User: How does a nanobody hold on to an exposed strand edge, where backbone groups need hydrogen bonds and the side chains mix nonpolar with charged? The target is a cupin domain-containing protein.

Target sequence: MSHDPPYAIDLAGKLAGFDGHWQPRTVATFNGHDVMVVKVQGEFVWHSHDDTDDLFLVLAGRLRIELPHAVVELGPGQLFVVPRGMQHRPVADEEAHLLLIEPTGTPNTGDPATAAQRRTI

Starting nanobody: EVQLVESGGGLVQPGRSLTLSCAASGFTFSIWALGWYRQAPGKQRELVAAIVSAGTEYADSVKGRFTISRDNAKNSIYLQMNSLRPEDTALYYCAREVIRASEGLKIYWGQGTQVTVSS

Predicted starting complex, target first:
Amino acid sequence: MSHDPPYAIDLAGKLAGFDGHWQPRTVATFNGHDVMVVKVQGEFVWHSHDDTDDLFLVLAGRLRIELPHAVVELGPGQLFVVPRGMQHRPVADEEAHLLLIEPTGTPNTGDPATAAQRRTI
Amino acid sequence: EVQLVESGGGLVQPGRSLTLSCAASGFTFSIWALGWYRQAPGKQRELVAAIVSAGTEYADSVKGRFTISRDNAKNSIYLQMNSLRPEDTALYYCAREVIRASEGLKIYWGQGTQVTVSS
Repeated sequence: MSHDPPYAIDLAGKLAGFDGHWQPRTVATFNGHDVMVVKVQGEFVWHSHDDTDDLFLVLAGRLRIELPHAVVELGPGQLFVVPRGMQHRPVADEEAHLLLIEPTGTPNTGDPATAAQRRTI
Repeated sequence: EVQLVESGGGLVQPGRSLTLSCAASGFTFSIWALGWYRQAPGKQRELVAAIVSAGTEYADSVKGRFTISRDNAKNSIYLQMNSLRPEDTALYYCAREVIRASEGLKIYWGQGTQVTVSS
């Protein structure tokens, strides 16, 4: 089969199928990009991406994104795009569920040596 | 409600030192970006110093003379101002910058504390 058949994706259903934090799961591909879901809690590492912007969309819970001079606060249905090259750190006091979209192969830490292994689910 | 209360301003001679304090409440202090701004008469407010988890930043005009610090146990930030000059005369504000979908950039300001440097 040279092309996957179209399908609808239940993001909440996909999220219910795993427990790990800070481990993005690819649920679809789109124009050379991965569409992913991830569960997060606590503080990630400060990082940046030299070549790609970093999109965070909150599906459930609340997320803060710490920037050099400001804090971005997001609730369900809200998103923020961190421009390439900008240092940032996502933080969630309680577990939050996010949708991410980025070019296939982008390391979540900005460094392939430290990135979480990506899984398709 | 976010509240920021500055203190420690006053009248001092050039070359002397002051320490400003900003007591914060109404948010989780350890994860919020906080900074000091100042506004001289007839001028726009300008960033003086900022402290975030990743480090500190200073305006060029104060580098080497001012030091920002934080004490999470007291929910406070401080500005140590050494080698004060008449040009440092201003109303100094503590501020927290927050970006929200409904409001864009929201800056929470304190009431300000006056620093006057003159002989």

Reply: It pairs backbone with backbone. In CDR3, the binder's Glu97 hydrogen-bonds this way to target Val71, and its Ile99 to target Val71 and Glu73. Binder Arg100 adds a salt bridge to that glutamate, while CDR2 meets the target's loop residues Trp46, Pro68 and His69. All structures and binding outcomes here are computed rather than measured. Numbering is sequential along each chain, not by an antibody scheme.

User: Can the A54S mutant out-bind the starting design?

Reply: No, it is predicted to fall short. Ala54 in CDR2 has no steady contact with the target, and serine there leaves the complex without a reliable placement, so contacts don't explain the loss. The start remains the working design.

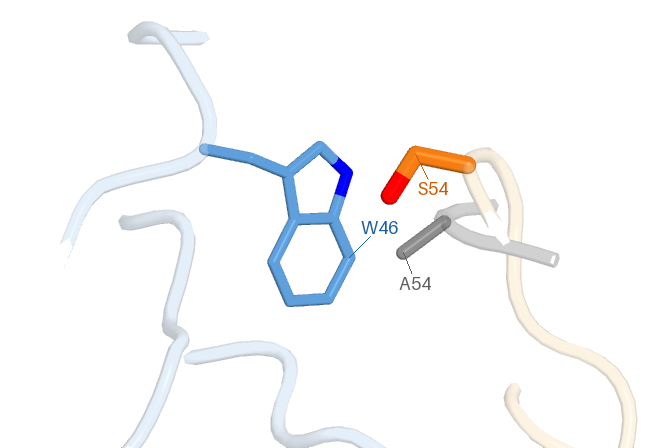
A54S is shown with target Trp46, with the old side chain gray, the new one orange and the target blue. Dashes in these pictures mark polar contacts in a single prediction; the description keeps to bonds found in a majority of the models.

User: What is the impact of A101S on binding strength?

Reply: Predicted binding decreases. Ala101 in CDR3 rests against target Gln78, whereas the serine mutant cannot be positioned with confidence. A hydroxyl may be costly to bury here, though that is only an inference.

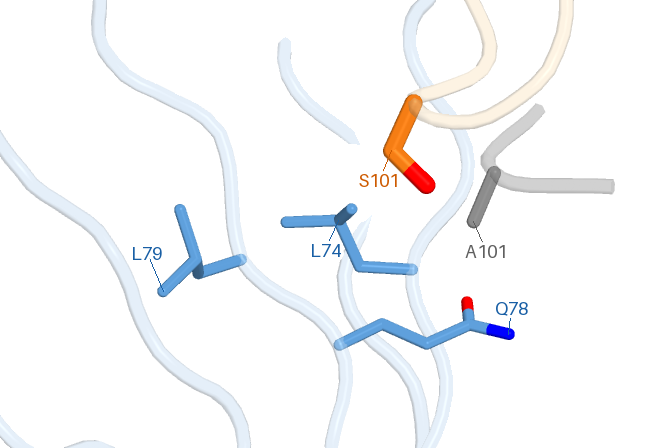
A101S is laid onto the earlier design's pose, with target Leu74, Gln78 and Leu79.

User: How would G55H change the interaction?

Reply: It is expected to strengthen it greatly. Gly55 in CDR2 makes no lasting contact, but histidine lies against target Trp46, plausibly giving that broad ring a surface glycine cannot offer.

The interface also shifts. Binder Trp32 gains target Val71 and Glu73, and binder Ala50 gains target His69. The binder's Val52 and Ser53 leave target Pro68 and Trp46 respectively, and its Glu57 loses a hydrogen bond to His69. G55H joins the working design.

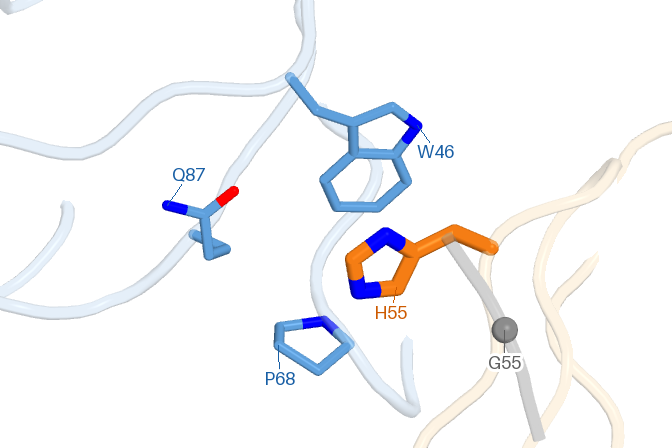
G55H is shown with target Trp46, Pro68 and Gln87.

User: Can E57S/E97S beat that design?

Reply: Yes, in the prediction it can, and both mutations are kept. Binder Glu57 leans on target Pro68, while Ser57 hydrogen-bonds to its backbone. Binder Ser97 keeps the glutamate's contact with target Ala70 and backbone bond to Val71, but gives up His69. The binder's Ala33 also leaves His69, and its Trp32 reaches target Arg64.

Shedding two carboxylates that lack salt bridges to the target may lower the cost of displacing water, but neither mutation can be credited alone.

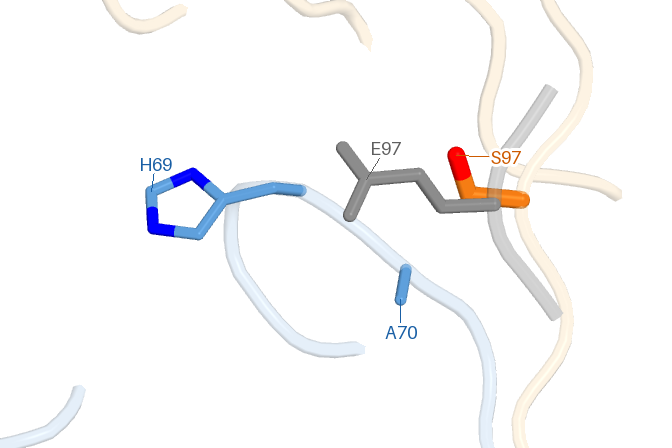
E97S is shown with target His69 and Ala70.

User: What does S53R do to binding strength?

Reply: Computed binding is about the same, so Ser53 stays. This CDR2 serine hydrogen-bonds to target Arg89. Arginine instead forms salt bridges with target Glu43 and Glu66, but also sits near the target's Arg64 and Arg89. Attraction and repulsion may cancel in this patch of mixed charge.

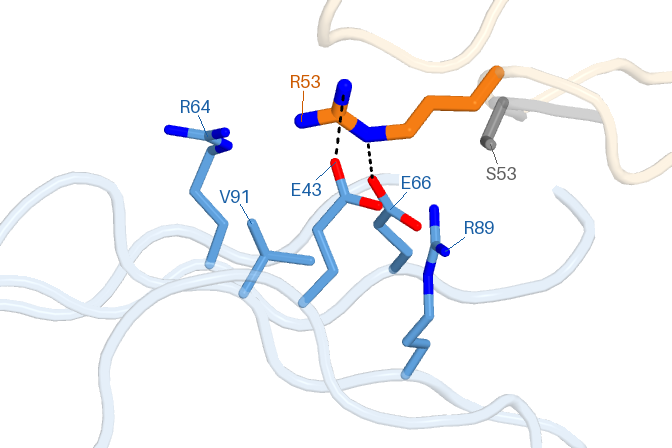
S53R is shown with target Glu43, Arg64, Glu66, Arg89 and Val91.

User: How would W32S affect the interaction?

Reply: It is predicted to strengthen it. Trp32 in CDR1 lies across target Arg64, Val71 and Glu73, whereas serine only grazes Val71. Binder Val98 now settles against Glu73, which suggests that the bulky ring hinders CDR3 despite making contacts of its own. W32S is carried forward.

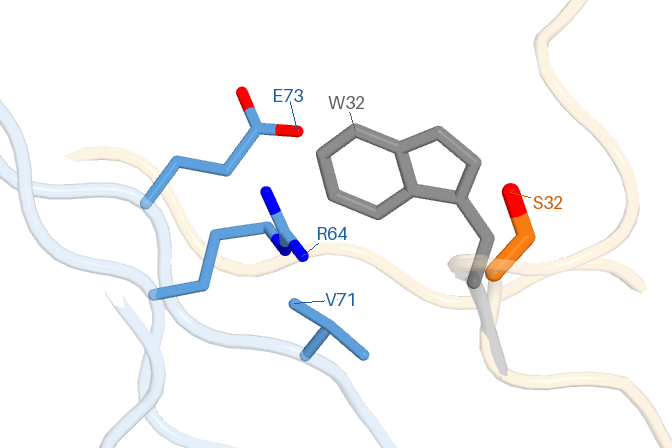
W32S is shown with target Arg64, Val71 and Glu73.

User: Can I31G out-bind the updated working design?

Reply: No, the prediction is a tie, and Ile31 stays. This CDR1 residue rests on target Arg64, while glycine scarcely reaches Arg64 or Val71. Binder Ala33 gains target Val71, and binder Arg100 loses its packing against target Glu73. The isoleucine side chain seems to contribute little overall.

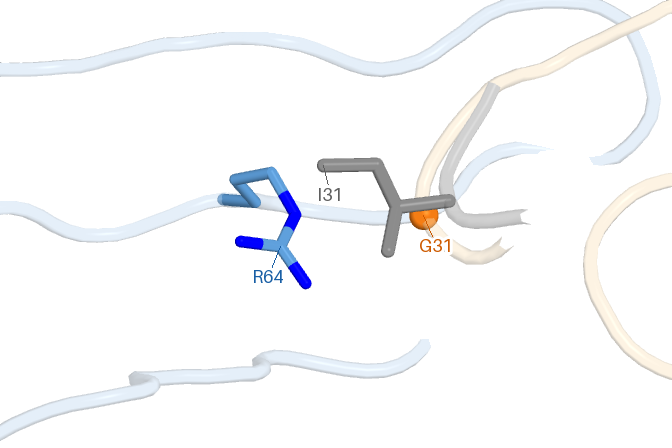
I31G is shown with target Arg64.

User: What is the impact of H55I/A101Q?

Reply: Predicted binding drops sharply, so neither is kept. Binder His55 touches target Trp46 and Pro68, and isoleucine retains only Trp46, although binder Val52 picks up target Pro68 and His69. Binder Gln101 keeps alanine's contact with target Gln78 and adds a hydrogen bond to it. The cost could lie in the branched isoleucine, the larger polar glutamine or both.

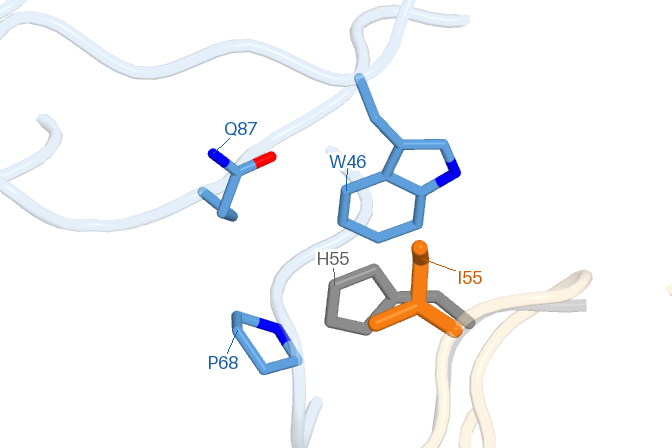
H55I is shown with target Trp46, Pro68 and Gln87.

User: How would S97V change the interaction?

Reply: As modelled, it likely wouldn't, so Ser97 remains. Either CDR3 residue touches target Ala70 and makes the backbone bond to Val71. That bond needs no side-chain atoms, which may be why two compact residues of different polarity serve equally.

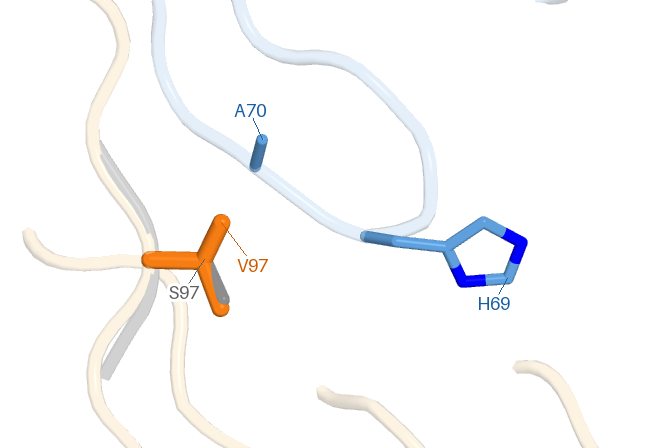
S97V is shown with target His69 and Ala70.

User: Can I31Q bind more tightly than the working design?

Reply: No, it is predicted to tie and is not adopted. Glutamine preserves binder Ile31's contact with target Arg64 and adds hydrogen bonds to target Arg64 and Asp93. These may merely replace bonds that the same groups otherwise make with water.

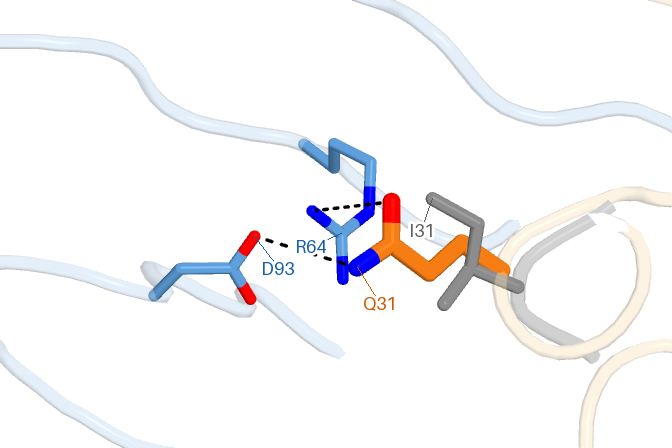
I31Q is shown with target Arg64 and Asp93.

User: What effect does A101E have on binding?

Reply: Modelled binding strength decreases. Glutamate sits against target Gln78 just as binder Ala101 does, so the contacts give no clear cause. Together with the serine result, it suggests that this spot suits a methyl group better than a polar one.

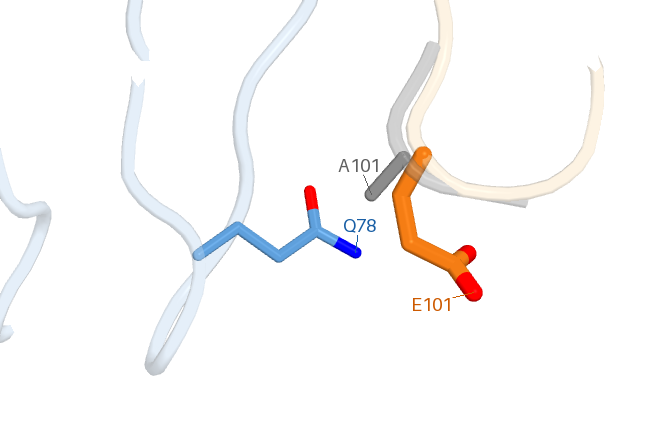
A101E is shown with target Gln78.

User: How would V98F/A101N alter the interaction?

Reply: It is expected to weaken it severely. Binder Val98 rests on target Glu73, but phenylalanine only brushes target Ala70 and Val71, and binder Ser97 loses its backbone bond to Val71. Binder Asn101 still meets target Gln78. Disturbed strand pairing is a plausible cause, though the two mutations' shares cannot be separated.

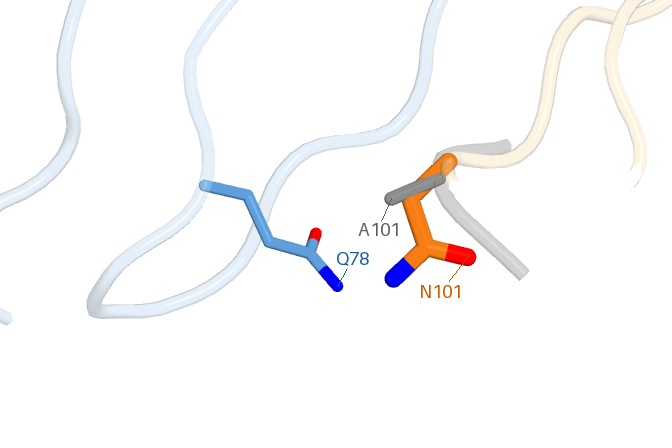
A101N is shown with target Gln78.

User: Can H55R out-bind the working design?

Reply: No, they come out level in the prediction, and His55 stays. Arginine keeps the contact with target Trp46 and trades Pro68 for Gln87. Histidine and arginine both end in flat groups, which may be what suits the tryptophan.

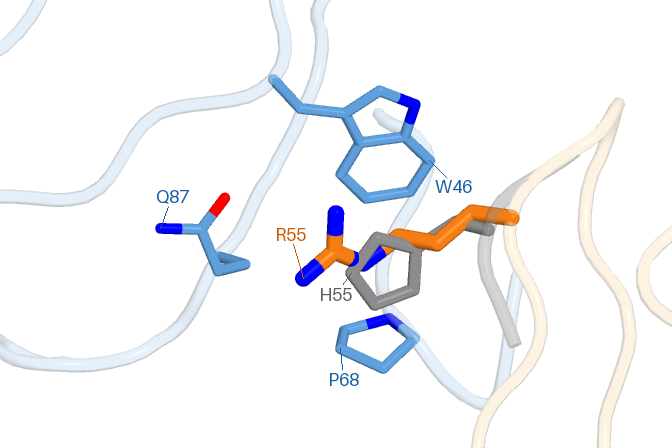
H55R is shown with target Trp46, Pro68 and Gln87.

User: What is the impact of A101Y?

Reply: Predicted affinity falls. Tyrosine, like binder Ala101, lies against target Gln78, so again no lost contact accounts for it. Since serine, glutamate and tyrosine each do worse, the position appears to prefer a side chain that is both small and nonpolar.

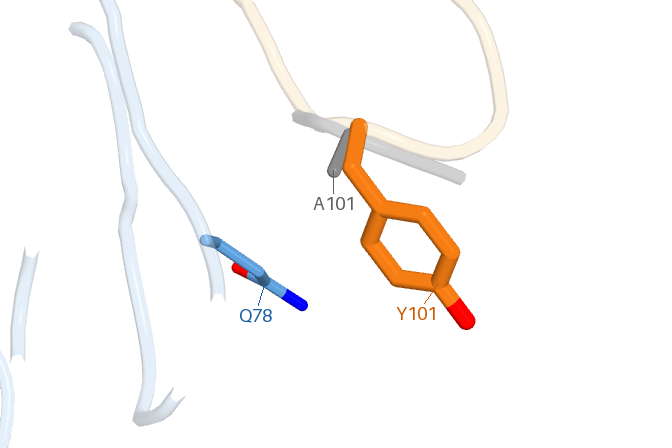
A101Y is shown with target Gln78.

User: How would S57N change the interaction?

Reply: Little change is expected, so Ser57 remains. In the current working design, this CDR2 serine only skims target Pro68. Asparagine makes fuller contact with the proline, apparently too small a gain to matter.

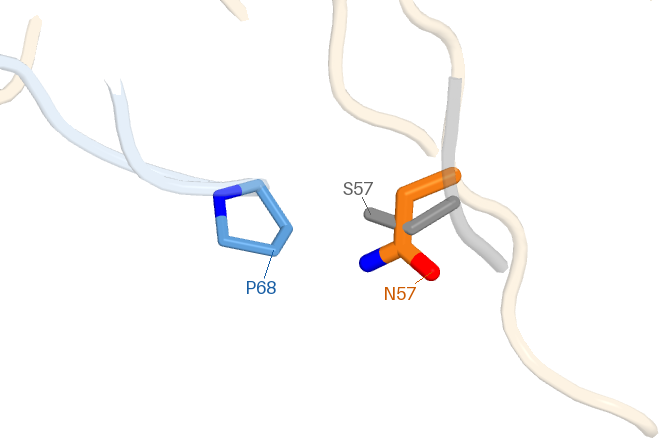
S57N is shown with target Pro68.

User: Can A33Y outdo the working design?

Reply: No, its computed binding is weaker. Ala33 in CDR1 fits against target Ala70. Tyrosine spreads over target Pro68 through Val71 and hydrogen-bonds to the Pro68 backbone. Binder Ser53 gains a hydrogen bond to target Glu66, but binder His55 loses Pro68. The large ring may push its neighbors out of a better arrangement.

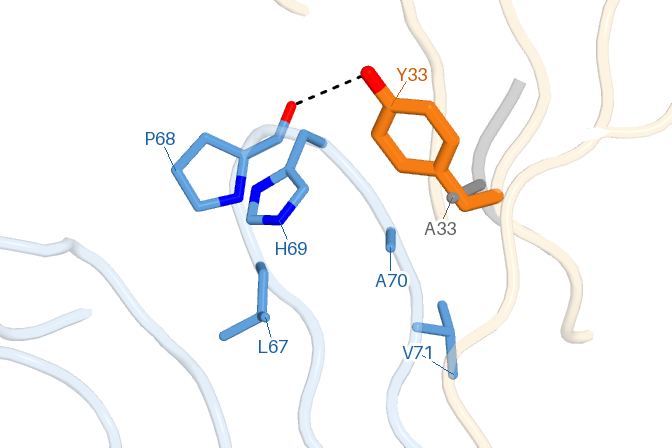
A33Y is shown with target Leu67, Pro68, His69, Ala70 and Val71.

User: What does V98M do to binding strength?

Reply: It lowers it, in the prediction. Binder Val98 sits against target Glu73, while methionine makes only glancing contact with target Ala70, Val71 and Glu73. Short, branched valine favors strand geometry and may fit where the longer methionine and phenylalanine do not.

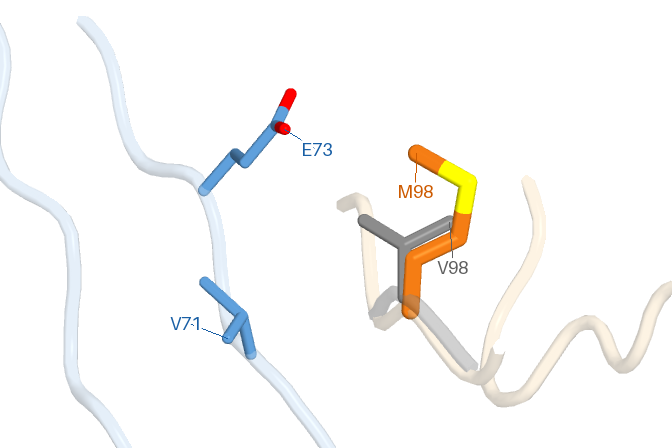
V98M is shown with target Val71 and Glu73.

User: Which design ranks best overall?

Reply: The working design, carrying W32S/G55H/E57S/E97S, is predicted to bind far better than the start, with a confidently modelled interface.

Its sequence: EVQLVESGGGLVQPGRSLTLSCAASGFTFSISALGWYRQAPGKQRELVAAIVSAHTSYADSVKGRFTISRDNAKNSIYLQMNSLRPEDTALYYCARSVIRASEGLKIYWGQGTQVTVSS

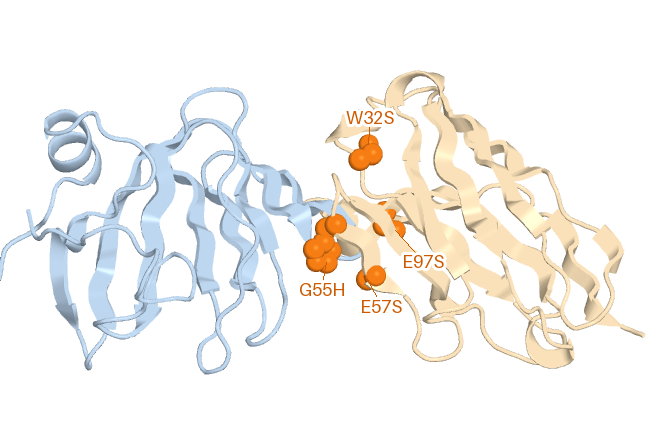
The whole final complex is shown with the target pale blue, the binder pale orange and the side chains that differ from the start as orange spheres.

User: What does this target want from a binder?

Reply: The predictions favor a CDR3 that pairs with the backbone of target Val71 and Glu73. On the binder, that means a compact serine or valine at 97, valine at 98, and alanine at 101 against target Gln78. Binder Ile99 covers target Ala70, Val72 and Phe80, and binder Arg100 supplies the salt bridge to Glu73, though neither is varied here.

In CDR2, they favor a flat-ended histidine or arginine at 55 against target Trp46, with neutral serine or asparagine at 57. In CDR1, they favor small residues at 32 and 33. Binder positions 31 and 53 tolerate the changes tried, but extra polar bonds there bring no predicted gain.

They disfavor bulk at binder positions 32, 33 and 98, larger or more polar residues at 101, and added contacts that come at the expense of the existing fit.